A site that combines aromatic rings with charged side chains and exposed backbone poses a double problem: a binder must cover the greasy surfaces while leaving buried polar groups with partners. Here the site belonged to the FKBP-type 22 kDa peptidyl-prolyl cis-trans isomerase, and the binder was a nanobody. All structures and outcomes were computed, and none was checked by experiment.

Target sequence: MTTPTFDTIEAQASYGIGLQVGQQLSESGLEGLLPEALVAGIADALEGKHPAVPVDVVHRALREIHERADAVRRQRFQAMAAEGVKYLEENAKKEGVNSTESGLQFRVINQGEGAIPARTDRVRVHYTGKLIDGTVFDSSVARGEPAEFPVNGVIPGWIEALTLMPVGSKWELTIPQELAYGERGAGASIPPFSTLVFEVELLEIL

Starting nanobody: QVQLQESGGGLVQPGGSLRLSCAASGTSVLLSAMGWYRQAPGKERELVASIAGSAYIKYAESVEGRFTISRDNVKNTLYLQMNSLKPEDTAMYYCRDELSGSWGQGTQVTVSS

Predicted starting complex, target first:
Amino acid sequence: MTTPTFDTIEAQASYGIGLQVGQQLSESGLEGLLPEALVAGIADALEGKHPAVPVDVVHRALREIHERADAVRRQRFQAMAAEGVKYLEENAKKEGVNSTESGLQFRVINQGEGAIPARTDRVRVHYTGKLIDGTVFDSSVARGEPAEFPVNGVIPGWIEALTLMPVGSKWELTIPQELAYGERGAGASIPPFSTLVFEVELLEIL
Amino acid sequence: QVQLQESGGGLVQPGGSLRLSCAASGTSVLLSAMGWYRQAPGKERELVASIAGSAYIKYAESVEGRFTISRDNVKNTLYLQMNSLKPEDTAMYYCRDELSGSWGQGTQVTVSS
Repeated sequence: MTTPTFDTIEAQASYGIGLQVGQQLSESGLEGLLPEALVAGIADALEGKHPAVPVDVVHRALREIHERADAVRRQRFQAMAAEGVKYLEENAKKEGVNSTESGLQFRVINQGEGAIPARTDRVRVHYTGKLIDGTVFDSSVARGEPAEFPVNGVIPGWIEALTLMPVGSKWELTIPQELAYGERGAGASIPPFSTLVFEVELLEIL
Repeated sequence: QVQLQESGGGLVQPGGSLRLSCAASGTSVLLSAMGWYRQAPGKERELVASIAGSAYIKYAESVEGRFTISRDNVKNTLYLQMNSLKPEDTAMYYCRDELSGSWGQGTQVTVSS
């Protein structure tokens, strides 16, 4: 084990600043950063020295490393989206699955006989939402209580589906990422470019 | 029926931290739009932070950089992480379901030495 080397207030504060900077850089997606070069740049700036690397060379290097990070990010996102597209293609072939012009897919599990909501209505539903790998990210059924929403306030795939569903219906929705949370996803539980599967039971128009 | 229950308030020293929780029922913190509001004595209730969908997080200028709104979809709970607290953050804090307009009962946050 190494002996602590930062035992003055100044050293401890400096190390703390370094940890914060390091954390931000680790989250930036920039790869190949060299701590020794970073420290040298910081030291030179604090001492007011002229740059050891010409400014135009620094700008080109920064542009290059950002472009590499962007390319890796785009490739990862394209791969994630491709899994969803493949799932949608396979799901569309299954018995009972309907596709709409928007790309929303649905399968009627149980067809109700009630009224169909308008976009201006509020509804009460039971639902379970899953990723395409089967991971449940949200469920009113698991909580043991229905949820209430204005139809026009939910994700686009839900808006479209609810305005097609008679009250009493239970449908399985397979929702392209463009009709859900898209490129950004939703926190840790819904990754970027996620195709989502919902079972939705429309209990009542409020 | 939408119901919201706040917790996590309390007395804290300046510079301290608290995490507020809002347990939701009858709605979904993921599918709905959710917000935290506060009301200091003698003042009107004001927006502190809101979250909707994936991209729509807003903070009041007075708390930006210090407060973080988040949600846990499995627990159906909205959070407000409050760091670097100041005496002017003293207020009753309310959770709101923006789509239904429903409010929680509030939880008191008091920042004093």

Residues are numbered sequentially along each chain, without an antibody numbering scheme. Each trial made one substitution in the current lead, the best design up to that point.

## Trial 1: position 27

When leucine was introduced in place of Thr27 in the starting nanobody, predicted binding was greatly weakened. This CDR1 threonine had only grazed the target's Arg143, Ala147, Glu148 and Phe149, yet the variant could not be docked with confidence. Such light contacts explain little, though threonine may have helped shape the loop. Thr27 was kept.

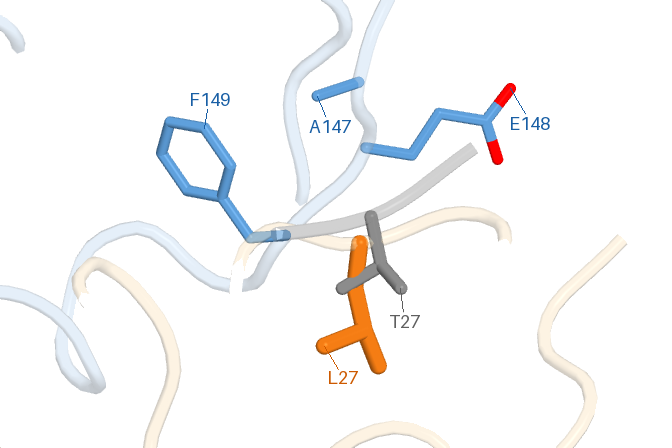
Leucine in place of Thr27 near the target's Ala147, Glu148 and Phe149, with the old side chain gray, the new one orange and target residues blue. Here and below, any dashes link polar atoms that lie close in one sampled model; the text counts only contacts that most of the models share.

## Trial 2: position 31

With asparagine in place of Leu31, the binder's modelled hold loosened sharply. The CDR1 leucine had rested against the target's Tyr127, Phe149 and Trp158, and no reliable pose emerged without it. An amide probably gave up water among these rings and gained little in return. The starting design remained the current lead.

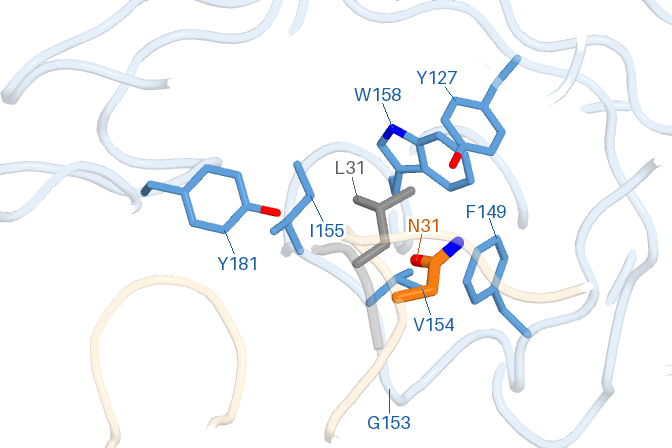
Asparagine in place of Leu31, with the target's Tyr127, Phe149 and Trp158.

## Trial 3: position 54

Judged against the current lead, arginine in place of Ser54 conferred improved predicted binding. The CDR2 serine had lain against the target's Tyr181 and Arg184 and hydrogen-bonded to the backbone of Gly185. Arginine instead contacted Pro156 and hydrogen-bonded to the backbone of Glu178 and Ala180, while the binder's Tyr56 gained contact with the target's Arg184. A long side chain tipped with hydrogen-bond donors seemed well suited to reaching backbone carbonyls. Arg54 was carried forward.

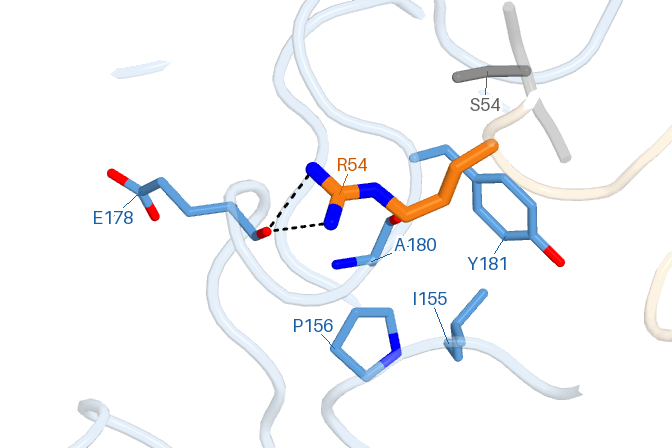
Arginine in place of Ser54, with the target's Pro156, Glu178, Ala180 and Tyr181.

## Trial 4: position 53

When aspartate was introduced in place of Gly53, predicted binding improved greatly. Glycine had brushed the target's Tyr181, and aspartate merely brushed Gly153, so direct contact hardly explained the gain.

Other binder residues did pick up interactions: Leu31 reached the target's Phe198, the backbone of Arg54 hydrogen-bonded to Arg184, and Ala55 settled against Ala186. Replacing a flexible glycine may have favored a CDR2 shape that seated the binder better. Asp53 joined Arg54 in the current lead.

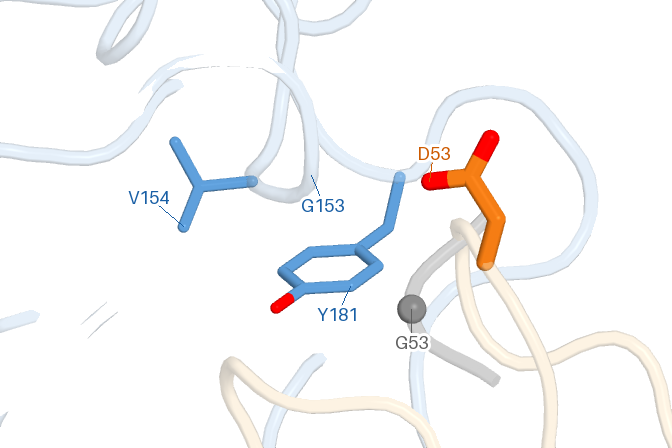
Aspartate in place of Gly53, with the target's Gly153, Val154 and Tyr181.

## Trial 5: position 55

With tyrosine in place of Ala55, the predicted hold became far looser. The ring lay against the target's Tyr181 and Arg184 instead of alanine's partner, Ala186, and the backbone of the binder's Arg54 lost its hydrogen bond to Arg184. The added bulk apparently found new contacts at the expense of CDR2's fit. Ala55 stayed.

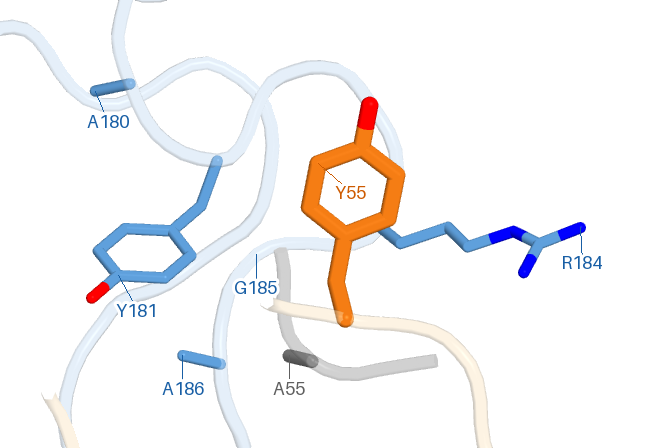
Tyrosine in place of Ala55, with the target's Tyr181, Arg184 and Ala186.

## Trial 6: position 27

Compared with the current lead, valine in place of Thr27 conferred much poorer predicted binding. Valine still skimmed the target's Arg143, Ala147 and Glu148 but no longer Phe149, and the binder's Ala55 gained contact with the target's Tyr181. These small shifts did not account for the loss. Valine is close to threonine in shape and, like leucine, lacks its hydroxyl, which suggested that this group mattered. Thr27 was retained.

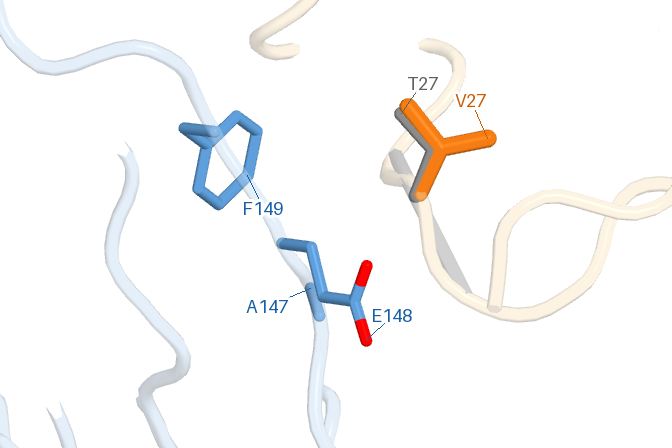
Valine in place of Thr27, with the target's Ala147, Glu148 and Phe149.

## Trial 7: position 30

When valine was introduced in place of Leu30, modelled binding weakened. This CDR1 leucine had spanned the target's Phe137, Asp138, Tyr181 and Ile190, whereas valine kept only Asp138. The binder's framework residue Asn73 also lost its hydrogen bond to the target's Ser189. Valine was presumably too short to reach the hydrophobic surfaces, and Leu30 was kept.

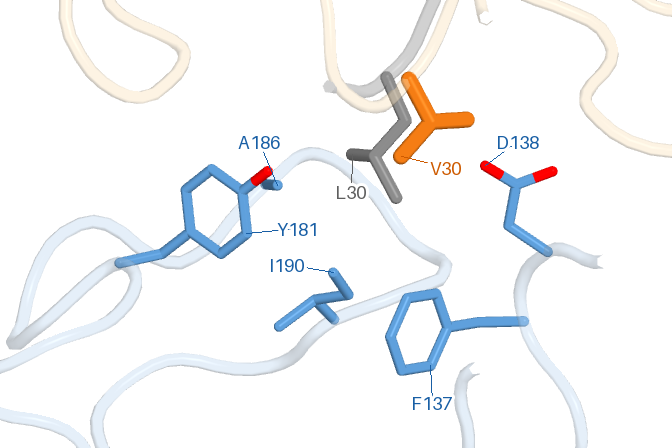
Valine in place of Leu30, with the target's Phe137, Asp138, Tyr181 and Ile190.

## Trial 8: position 28

Once proline stood in place of Ser28, the computed hold loosened severely. The CDR1 serine had hydrogen-bonded to the target's Tyr127 and Asp138 while nestling against Phe149, and the variant had no dependable pose. Proline lacks both a hydroxyl and a backbone NH, and it constrains the loop, any of which could have been responsible. Ser28 remained.

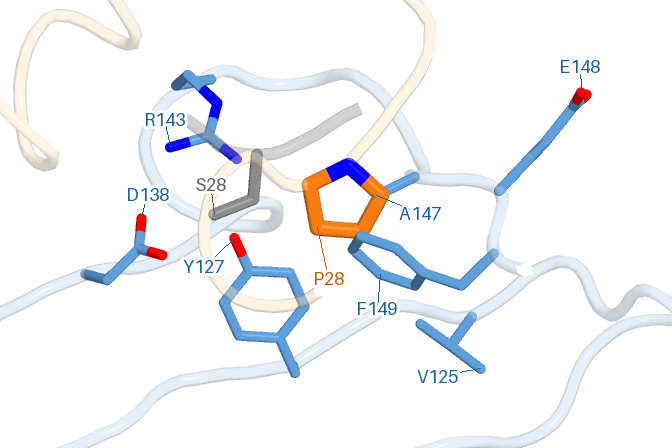
Proline in place of Ser28, with the target's Tyr127, Asp138 and Phe149.

## Trial 9: position 30

Judged against the current lead, tyrosine in place of Leu30 conferred greatly diminished predicted binding. Leucine had fitted among the target's Phe137, Asp138, Tyr181 and Ile190, but the tyrosine variant could not be placed reliably. Together with valine, this suggested a space of fairly definite size, where too much bulk cost more than too little. The substitution was discarded.

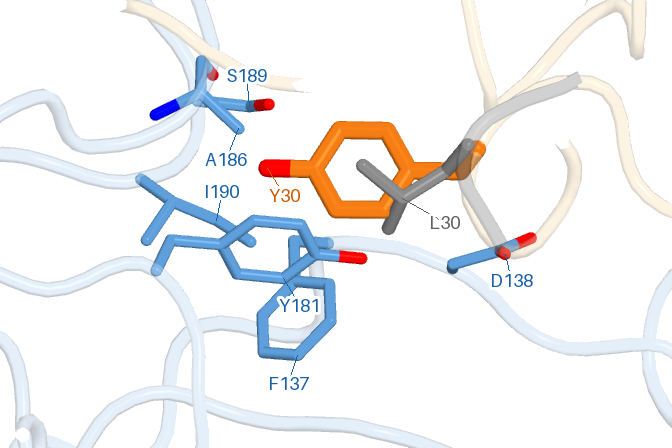
Tyrosine in place of Leu30, with the target's Phe137, Asp138, Tyr181 and Ile190.

## Trial 10: position 31

When aspartate was introduced in place of Leu31, predicted binding fell steeply. Leucine by now contacted the target's Phe198 as well as Tyr127, Phe149 and Trp158, and aspartate left the complex without a convincing arrangement. Burying a charge among aromatic rings is costly, so the result probably reflected the same polarity mismatch as asparagine. Leu31 was retained.

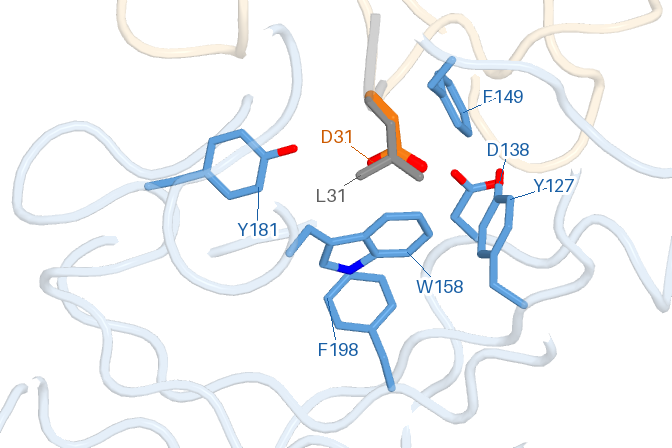
Aspartate in place of Leu31, with the target's Tyr127, Phe149, Trp158 and Phe198.

## Trial 11: position 53

With proline in place of Asp53, the binder's hold was predicted to loosen drastically. Aspartate had made only glancing contact with the target's Gly153, yet the proline variant's pose was uncertain. Simply stiffening this position was evidently not enough, and proline may have forced an unsuitable backbone shape on CDR2. Asp53 stayed.

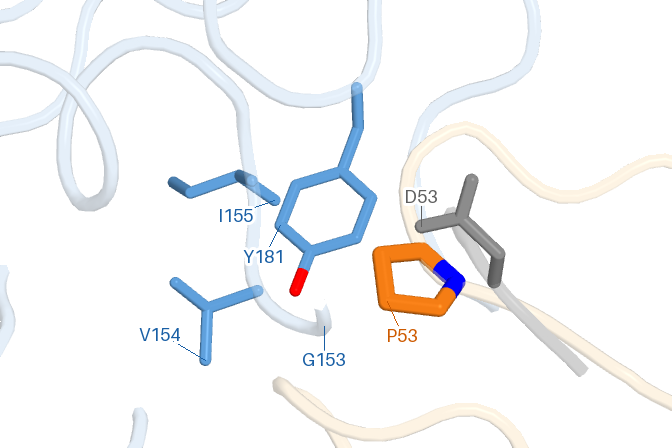
Proline in place of Asp53, with the target's Gly153, Val154 and Tyr181.

## Trial 12: position 54

Relative to the current lead, tyrosine in place of Arg54 conferred weaker predicted binding. Tyrosine kept the contact with the target's Pro156 and added Tyr181, but the hydrogen bonds to Glu178, Ala180 and Arg184 disappeared. Ring packing apparently could not replace a polar network that serine had also failed to form. Arg54 was kept.

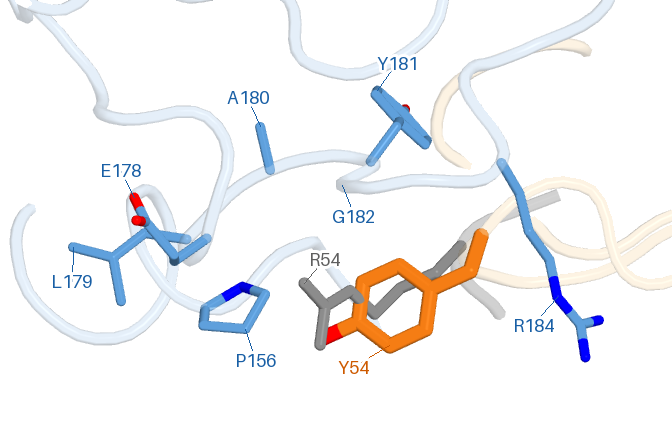
Tyrosine in place of Arg54, with the target's Pro156, Glu178, Ala180, Tyr181 and Arg184.

## Trial 13: position 26

When methionine was introduced in place of Gly26, modelled binding was greatly weakened. The backbone of this CDR1 glycine had hydrogen-bonded to the target's Glu145 and to the backbone of Glu148, and the variant yielded no trustworthy pose. A side chain may have blocked that close approach or disfavored a bend that glycine adopts easily. Gly26 remained.

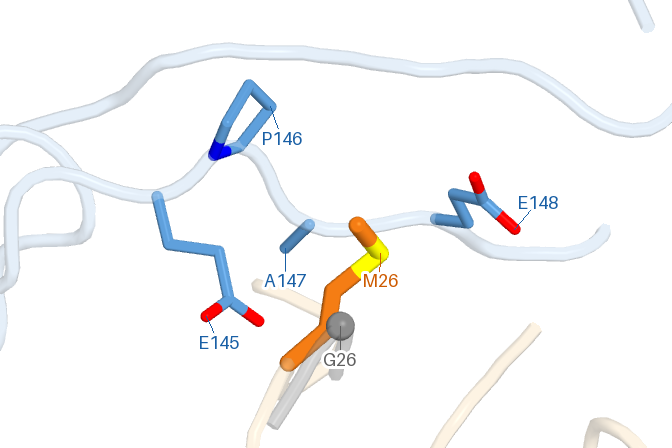
Methionine in place of Gly26, with the target's Glu145, Pro146, Ala147 and Glu148.

## Trial 14: position 31

With tyrosine in place of Leu31, the predicted hold slackened greatly. Leucine had sat among the target's Tyr127, Phe149, Trp158 and Phe198, whereas the tyrosine variant could not be positioned with confidence. An aromatic pocket need not welcome another ring, and this one was probably too large, too rigid or too polar at its tip. The current lead was unchanged.

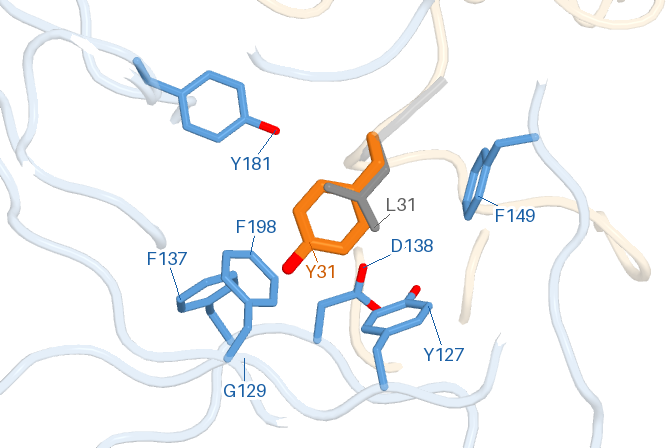
Tyrosine in place of Leu31, with the target's Tyr127, Phe149 and Phe198.

## Trial 15: position 31

Judged against the current lead, valine in place of Leu31 conferred far weaker predicted binding. Valine kept the target's Phe149 and picked up Val154 but lost Tyr127, Trp158 and Phe198, and the binder's Leu30 came away from the target's Tyr181. Being hydrophobic was apparently insufficient without leucine's reach and shape. Leu31 was kept.

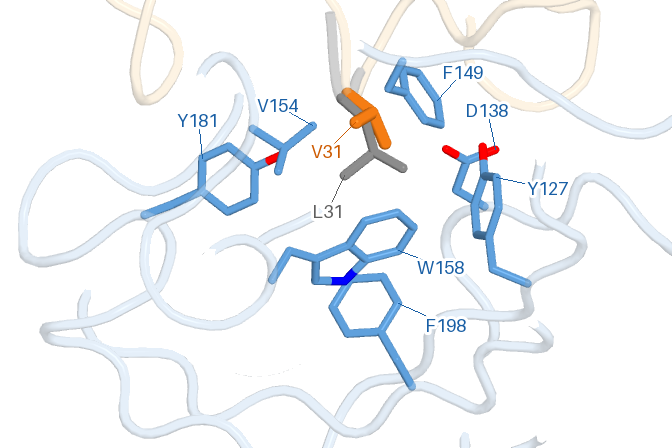
Valine in place of Leu31, with the target's Tyr127, Phe149, Val154, Trp158 and Phe198.

## The resulting design

The best design overall carried aspartate in place of Gly53 and arginine in place of Ser54. It was predicted to bind far better than the starting nanobody, with a confidently modelled interface.

Final nanobody: QVQLQESGGGLVQPGGSLRLSCAASGTSVLLSAMGWYRQAPGKERELVASIADRAYIKYAESVEGRFTISRDNVKNTLYLQMNSLKPEDTAMYYCRDELSGSWGQGTQVTVSS

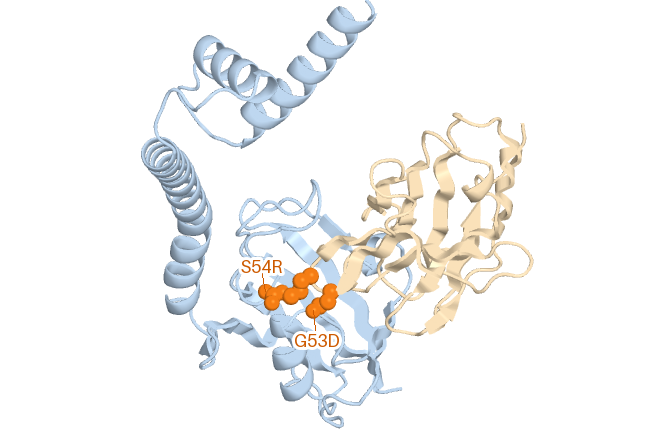
The final complex, with the target pale blue, the binder pale orange and the side chains of Asp53 and Arg54 as orange spheres.

## What this target wants

The predictions favored a closely fitted CDR1, with Leu31 among the target's Tyr127, Phe149, Trp158 and Phe198, and Leu30 against Phe137, Tyr181 and Ile190. Shorter or aromatic replacements fared worse at both positions, as did polar or charged ones at position 31. In the same loop, the predictions favored Gly26 for backbone hydrogen bonds, Ser28 for bonding to the target's Tyr127 and Asp138, and Thr27 over purely hydrophobic alternatives.

In CDR2, they favored Arg54 for reaching the target's backbone at Glu178 and Ala180, a small Ala55 beside the target's Ala186, and Asp53, whose benefit seemed indirect. The binder's Gln1, Tyr56, Asn73, Asn76 and Leu99 also made contacts but were never varied. The changes to avoid, by these predictions, were proline at positions 28 and 53, added bulk at 26 and 55, and trading the hydrogen bonds of Arg54 for ring packing.